# Side-chain substitutions in a minibinder against a *Helicobacter mustelae* MarR protein

A helical surface that mixes hydrophobic side chains with amides and charges asks two things of a binder: it must cover the nonpolar parts while giving the polar groups partners in place of the water it displaces. The site considered here, on the putative transcriptional regulator MarR from *Helicobacter mustelae*, is such a surface. An 80-residue minibinder meets it mainly through its first two helices.

Target sequence: MEQSHTQESIAVLENNDIIKKIFAIEKKVRAIIVESLRQFDIGFEQAKLLMILEAHEQKSKEAIHAKRIAEILCKDKTTISRAIQVLEGKGLILCQKGSGDKRAIEISLTKEGKRLVGIVYNVKIHHIQKFHQHFTQEEKENLTRLLSHLLEILE

Starting binder sequence: MKEELRQKAESIVEKIQAAADKYYDSQPSDDDVPDDIVDYAYEASRLAFEAFKNDTASDADIDRLRSYYKKVRRLIAASQ

The two are predicted to dock like this:
């Protein structure tokens, strides 16, 4: 009893601000990605849309539609349509009417969009390398397990 | 071993990106950039990302990245 209480108190003190650290890490990751894309003047959510589009093109030769992107991102179609218009205006995606249903807008990466995705990958590689250099495999596995558990208790 | 392979992979990816970026910046229009250069540079970055994410970088990955670098350099030279 006494030993367990003391250990929990020490752990709470050492891990005070765990949630604040999670938010700070998330903010830093967003800033790193957005800064790497400064020349394109796009936000983190727009970059995420491009990464999803790229992931789809890696798995399928079929075009993706705005409706499907909205489902994946868990956002309404109006929000996605606005992001698509911005990205199209910047020359990062191409929007075309579907060959079957002319009302369905098919979305694909342009050459410049692929260049942007490559930049994002290179930034991720650099920071993943730092992560590997500073943590052992066991530490990385434990961190993943603990974060997964935290997610589970939050539902 | 894995650390050395990751350092090699990152170095090669950086060289590929630098060569491609220099070429992109020298072109009067994005339409003048061959799709193959964009595709090889992008594929190299994607290959390395997957190997780093999974911590599975291998000698085969290094060989593939060197092949991408050689292809990019050859296409750039041919366009000049």
């Amino acid at each position: 009893m006494e030993q367990s209480h003391t250990q929990e108190s020490i752990a709470v003190l050492e891990n005070n601000d765990i949630i604040k650290k999670i938010f700070a890490i998330e903010k830093k990751v967003r800033a790193i990605i957005v800064e790497s894309l400064r020349q394109f003047d796009i936000g983190f959510e727009q970059a995420k849309l491009l990464m999803i589009l790229e992931a789809h093109e890696q798995k399928s030769k079929e075009a993706i539609h705005a409706k499907r992107i909205a489902e994946i991102l868990c956002k309404d179609k109006t929000t996605i349509s606005r992001a698509i218009q911005v990205l199209e205006g910047k020359g990062l995606i191409l929007c075309q009417k579907g060959s079957g249903d002319k009302r369905a807008i098919e979305i694909s990466l342009t050459k410049e969009g692929k260049r942007l995705v490559g930049i994002v990958y290179n930034v991720k590689i650099h920071h993943i390398q730092k992560f590997h250099q500073h943590f052992t495999q066991e530490e990385k596995e434990n961190l993943t397990r603990l974060l997964s558990h935290l997610l589970e208790i939050l539902e | 071993m894995k650390e050395e392979l990751r350092q090699k992979a990152e170095s090669i990816v950086e060289k590929i990106q630098a060569a491609a970026d220099k070429y992109y910046d020298s072109q009067p229009s994005d339409d003048d950039v061959p799709d193959d250069i964009v595709d090889y540079a992008y594929e190299a970055s994607r290959l390395a990302f997957e190997a780093f994410k999974n911590d599975t970088a291998s000698d085969a990955d290094i060989d593939r990245l060197r092949s991408y670098y050689k292809k990019v350099r050859r296409l750039i030279a041919a366009s000049q």

All structures and effects described here are predictions from modelling, and none has been tested by experiment. Each design adds one mutation to the incumbent, the best binder up to that point, and is compared with it. Mutations always refer to the binder.

## Design 1: Arg6Met

After Arg6Met, the binder is predicted to hold the target more loosely than the incumbent does. Arg6, in helix 1, hydrogen-bonds to the target's Gln129 and lies against both it and His132. Methionine keeps only the His132 contact, and the binder's Glu3 loses its hydrogen bonds to target Gln129 and Gln133. A new contact between binder Ser45 and target Gly118 apparently cannot offset the lost polar network.

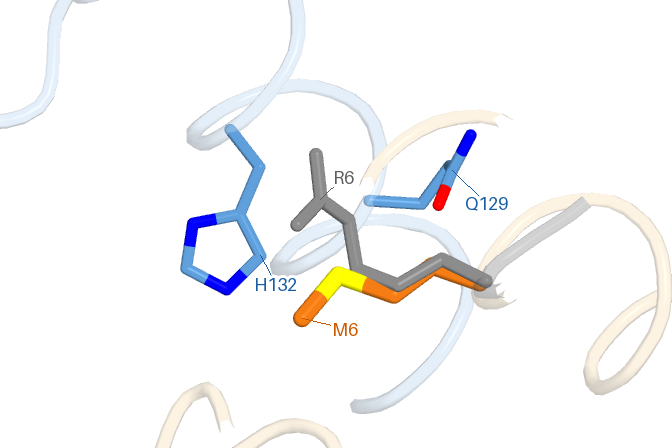
Arg6Met beside target Gln129 and His132, with the old side chain gray, the new one orange and target residues blue. Only one of the repeated predictions is pictured each time, with dashes for its possible hydrogen bonds; only those that persist from model to model count as bonds in the text.

## Design 2: Tyr42Leu

Tyr42Leu sharply weakens predicted affinity for the target. In helix 2, Tyr42 hydrogen-bonds to the target's Glu54 and Gln58 and rests against Glu54, Val117 and Tyr121. Leucine offers neither the hydroxyl nor the broad ring. The variant cannot be placed reliably on the target, which suggests that tyrosine anchors the interface.

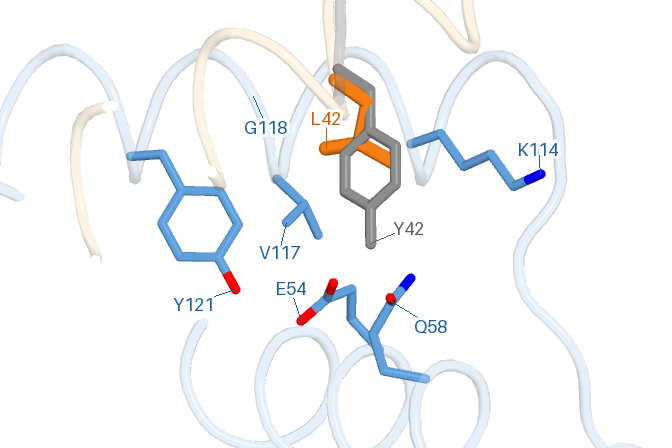
Tyr42Leu laid onto the earlier design's pose, near target Glu54, Gln58, Val117 and Tyr121.

## Design 3: Phe49Gly

The predicted effect of Phe49Gly is a much weaker interaction with the target. Phe49, further along helix 2, covers the target's Tyr121, Lys124, Ile125 and Ile128, a largely nonpolar patch. With glycine, no dependable binding arrangement emerges. Removing the ring probably leaves the patch uncovered, and glycine may also loosen the helix.

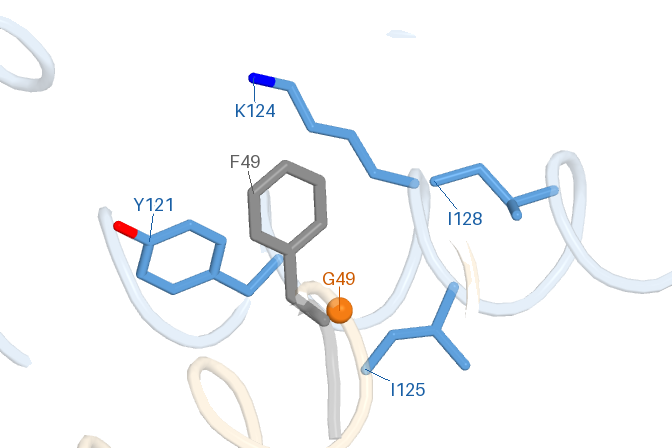
Phe49Gly laid onto the earlier design's pose, with target Tyr121, Lys124, Ile125 and Ile128.

## Design 4: Arg6His

The Arg6His mutant is expected to bind less avidly than the incumbent. Histidine preserves the hydrogen bond and contact with the target's Gln129 but no longer reaches His132, and binder Glu3 again loses its bond to Gln129. Taken with methionine, this suggests that the position needs both length and hydrogen bonding, which arginine supplies together.

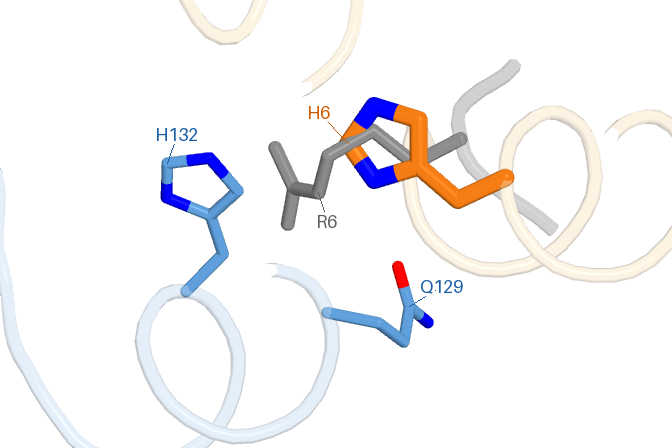
Arg6His with target Gln129 and His132.

## Design 5: Pro34Ala

Set against the incumbent, the Pro34Ala variant is predicted to bind more tightly. Position 34, near the start of helix 2, makes no lasting target contact with either side chain, but its neighbours rearrange. Binder Asp39 gains a salt bridge to target Lys111, Asp35 trades its own salt bridge with that lysine for a packing contact, and Val33 loses its backbone hydrogen bond to it. Binder Val38 shifts from Lys111 to the target's Arg115.

Replacing the rigid proline may let this end of the helix settle more favorably, although the mixed gains and losses do not establish a cause. Pro34Ala is carried forward in the new incumbent.

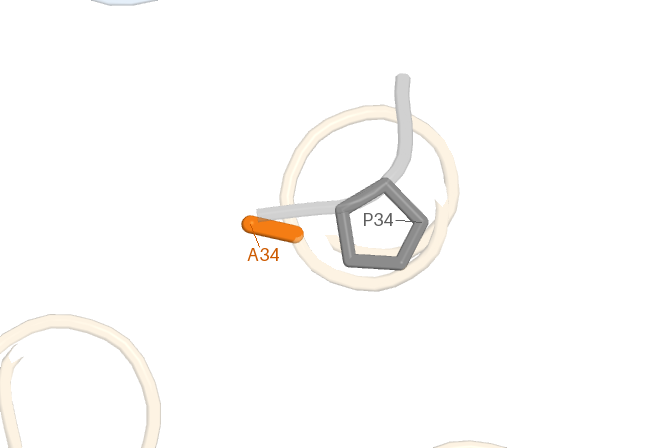
Pro34Ala, with no target residue close enough to be drawn.

## Design 6: Asp39Trp

With Asp39Trp, the modelled hold on the target is far looser than the incumbent's. Asp39, in helix 2, now forms salt bridges with the target's Lys111 and Lys114. Tryptophan puts a bulky neutral ring in place of the carboxylate, and the variant's position on the target becomes uncertain. Lost charge pairing, crowding or both could be responsible.

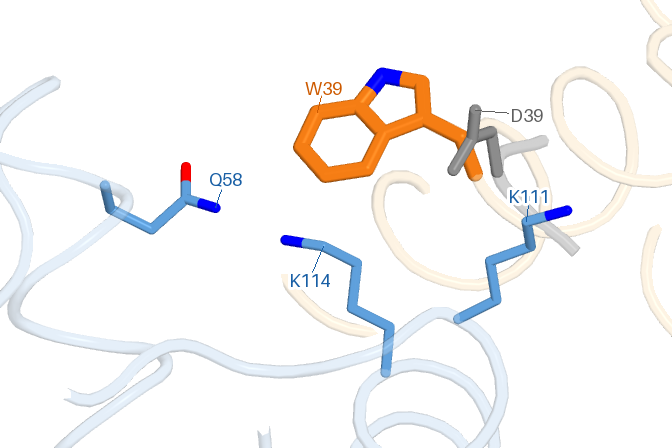
Asp39Trp near target Gln58, Lys111 and Lys114.

## Design 7: Arg6Leu

Arg6Leu greatly reduces computed affinity. Where arginine engages the target's Gln129 and His132, leucine only grazes them. Binder Glu3 loses its hydrogen bonds to Gln129 and Gln133, and binder Ala48 loses contact with target Ile125. Leucine is both shorter than arginine and unable to hydrogen-bond through its side chain, so it plausibly combines the shortcomings of histidine and methionine.

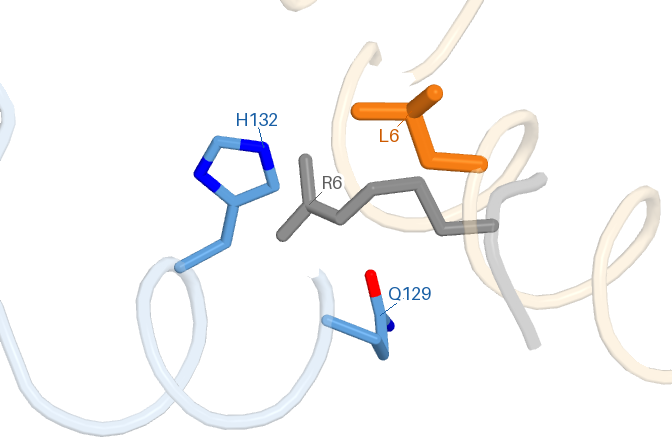
Arg6Leu with target Gln129 and His132.

## Design 8: Ser45Met

Ser45Met is predicted to weaken the interaction severely. Ser45 lies on helix 2 between Tyr42 and Phe49 and hydrogen-bonds to the target's Asn122. The methionine variant yields no trustworthy model of the complex. Its long side chain cannot replace the hydroxyl's bond and may not fit where the helices approach closely.

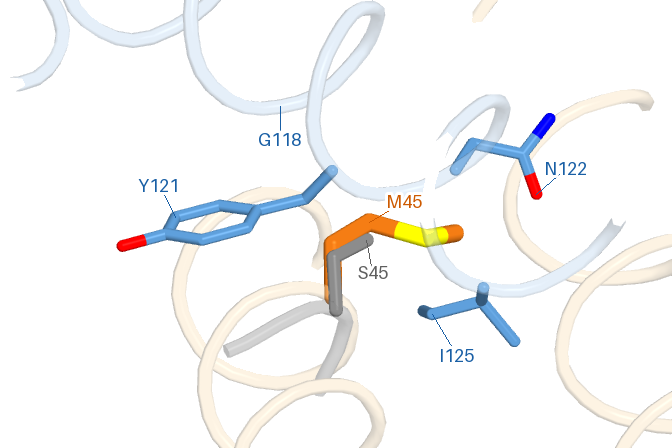
Ser45Met among target Gly118, Tyr121, Asn122 and Ile125.

## Design 9: Tyr42Gln

The Tyr42Gln mutant should, by prediction, bind far less avidly than the incumbent. Here Tyr42 hydrogen-bonds to the target's Glu54 and Gln58 and lies against Glu54, Lys114 and Tyr121. Glutamine can form hydrogen bonds, yet, as with leucine, no reliable placement is found. Neither polarity nor hydrophobicity alone seems sufficient, which points to the combination of a flat ring and a far-reaching hydroxyl.

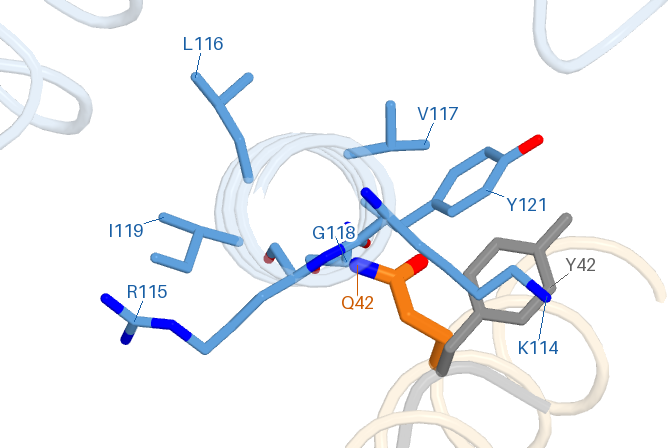
Tyr42Gln laid onto the earlier design's pose, near target Lys114, Val117, Gly118 and Tyr121.

## Design 10: Gln7His

Compared with the incumbent, the Gln7His variant is computed to bind more weakly. Gln7 sits in helix 1 at the rim of the interface, just brushing the target's Gln129 and Gln133, while histidine brushes only Gln129. These marginal contacts do not explain the decline.

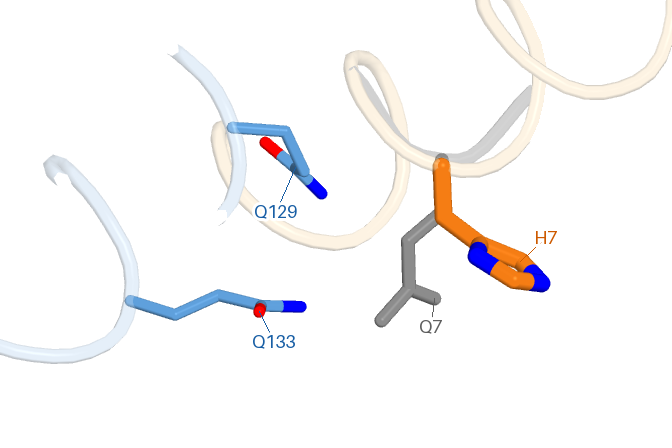
Gln7His near target Gln129 and Gln133.

## Design 11: Val38Glu

After Val38Glu, the binder is expected to hold the target much more loosely than the incumbent does. Val38, in helix 2, rests against the target's Arg115. An acid might seem suited to this basic neighbourhood, but the variant has no well-defined bound arrangement. The position may face the nonpolar stems of the basic side chains, where a carboxylate would shed water without reaching a charged partner.

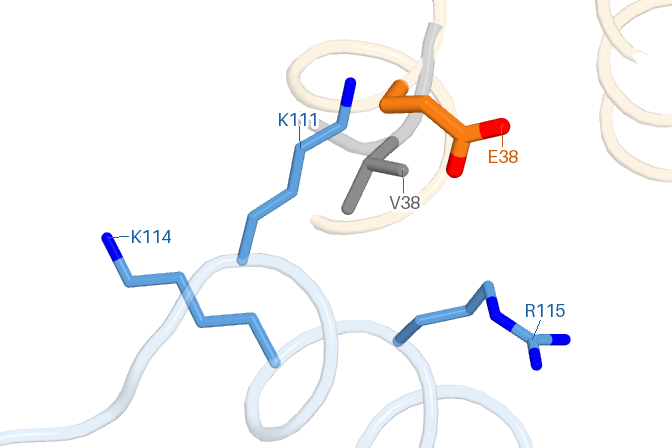
Val38Glu with target Lys111, Lys114 and Arg115.

## Design 12: Glu10Trp

Glu10Trp lowers predicted affinity. Glu10, in helix 1, touches the target's Ile125 and hydrogen-bonds to His126. Tryptophan spreads across Asn122, Ile125 and His126 but gives up the hydrogen bond. The wider coverage appears to be worth less than a matched polar partner for the histidine.

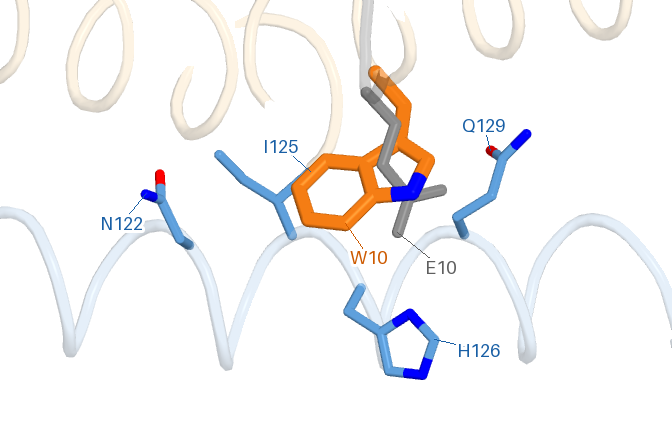
Glu10Trp with target Asn122, Ile125, His126 and Gln129.

## Design 13: Asp55Asn

The modelled consequence of Asp55Asn is a weaker interaction. Asp55, in the loop after helix 2, lies against the target's His132 and forms a salt bridge with Lys140. Asparagine keeps the His132 contact but exchanges the salt bridge for a hydrogen bond to target Gln137. Because the two side chains are so similar in shape, the lost charge is the likely cause.

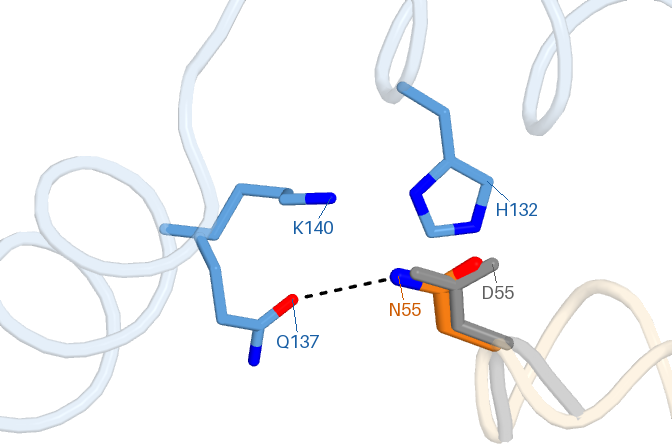
Asp55Asn with target His132, Gln137 and Lys140.

## Design 14: Ala48Ser

The Ala48Ser mutant is predicted to bind much less avidly than the incumbent. Both side chains touch the target's Ile125 from helix 2, but with serine the binder's Glu10 loses its contact with that isoleucine. The contact changes are modest for so large an effect. One possibility is that a hydroxyl is costly to bury against a hydrocarbon surface; serine also favors helices less than alanine does.

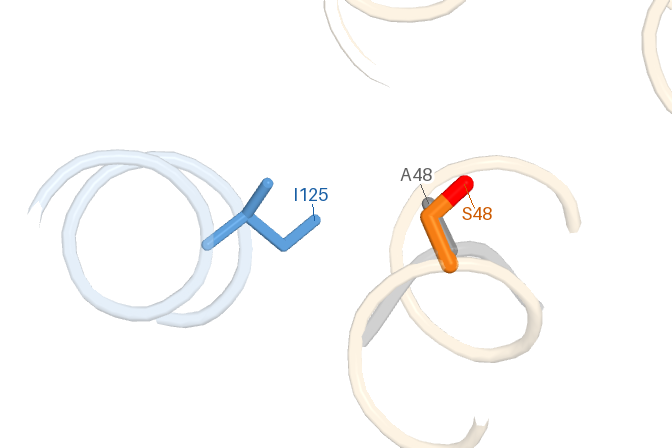
Ala48Ser against target Ile125.

## Design 15: Phe52Leu

Relative to the incumbent, the Phe52Leu variant is expected to bind more tightly. Phe52, at the end of helix 2, contacts the target's Ile125, Ile128 and Gln129, and its backbone hydrogen-bonds to His132. Leucine keeps the Gln129 contact and the backbone bond but withdraws from both isoleucines, while binder Tyr42 regains contact with target Val117.

The smaller side chain may allow helix 2 to seat better along its length, though the contacts do not prove this. Phe52Leu joins Pro34Ala in the incumbent.

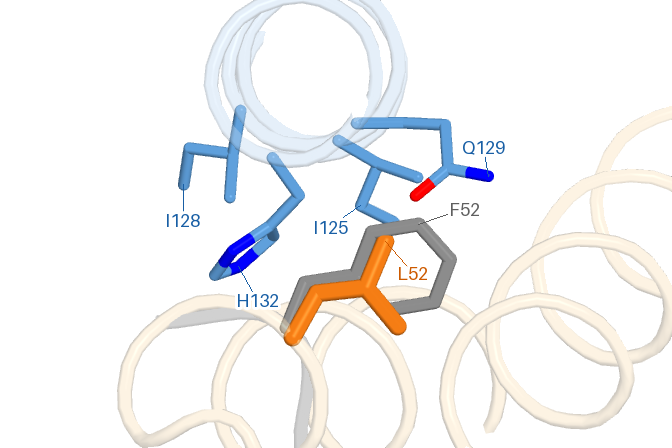
Phe52Leu with target Ile125, Ile128, Gln129 and His132.

## Design 16: Arg46Val

With Arg46Val, the binder's predicted grip is looser than the incumbent's. Arg46, in helix 2, hydrogen-bonds to the target's Gln58 and lies along Gln58 and Tyr121. Valine retains only Tyr121, and binder Tyr42 loses its Val117 contact. A long, polar-tipped side chain seems necessary to span the aromatic ring and the amide beyond it.

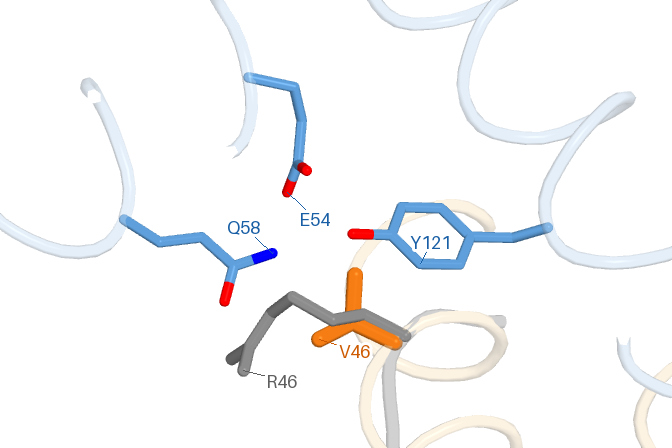
Arg46Val with target Glu54, Gln58 and Tyr121.

## Design 17: Ser45Gln

Ser45Gln weakens computed affinity. Glutamine preserves serine's hydrogen bond to the target's Asn122 and adds close contacts with Gly118 and Asn122. Binder Gln17 also settles against Asn122, but Tyr42 loses contact with target Val117. Extra bulk may displace the helix, while the retained bond could explain why the penalty is milder than that of methionine in the earlier background.

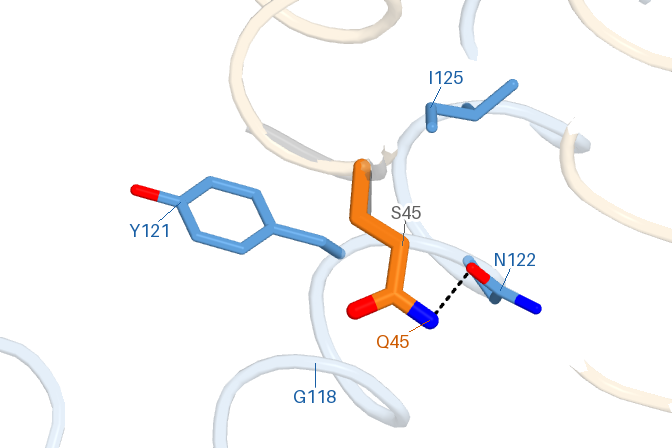
Ser45Gln with target Gly118, Tyr121, Asn122 and Ile125.

## Design 18: Val38Ala

Val38Ala is predicted to weaken the interaction with the target. In this incumbent, Val38 nestles among the target's Lys111, Lys114 and Arg115, whereas alanine makes no persistent contact. Binder Asp35 also loses contact with Lys111, Asp39 its salt bridge to Lys114, and Tyr42 its contact with target Tyr121. Together with the glutamate result, this suggests that valine is a nonpolar filler that steadies the interactions around it.

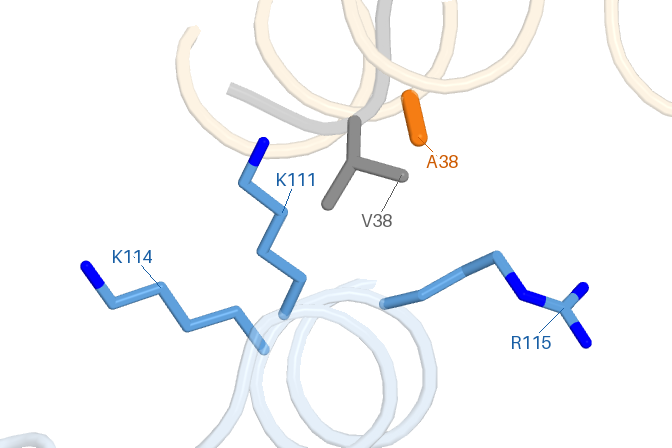
Val38Ala with target Lys111, Lys114 and Arg115.

## The resulting binder and what the target favors

The best binder overall is design 15, which carries Pro34Ala and Phe52Leu. It is predicted to bind far better than the starting sequence, and its interface is modelled with confidence.

Final binder sequence: MKEELRQKAESIVEKIQAAADKYYDSQPSDDDVADDIVDYAYEASRLAFEALKNDTASDADIDRLRSYYKKVRRLIAASQ

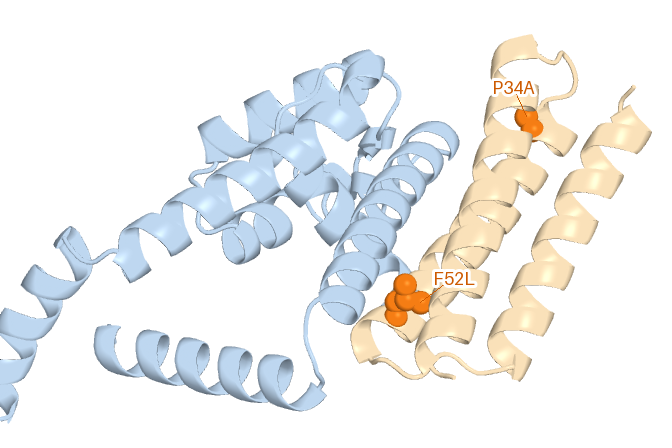
The whole final complex, with the target pale blue, the binder pale orange and the side chains that differ from the start as orange spheres.

The predictions favor an interface carried by helix 2. They call for tyrosine at binder position 42, bridging the target's Glu54 and Gln58 to Tyr121, and a large hydrophobic side chain such as phenylalanine at 49, over Tyr121, Ile125 and Ile128. Between these, position 45 favors a small hydrogen-bonding residue facing target Asn122, position 46 an arginine reaching Gln58, and position 48 a small nonpolar residue against Ile125. The target's basic cluster of Lys111, Lys114 and Arg115 is best met by valine at 38 and aspartate at 39.

At the other end, the models prefer binder Arg6 and Glu10 as partners for the target's Gln129, His132 and His126, with glutamine retained at 7. They also prefer aspartate at 55, although its salt bridge to target Lys140 does not persist in the final model. Alanine at 34 and leucine at 52 are favored, possibly because they help helix 2 sit well on the target.

The changes to avoid, on these predictions, are stripping the aromatic anchors, enlarging position 45, introducing polarity at 38 or 48, shrinking 38, and trading matched polar groups for hydrophobic bulk.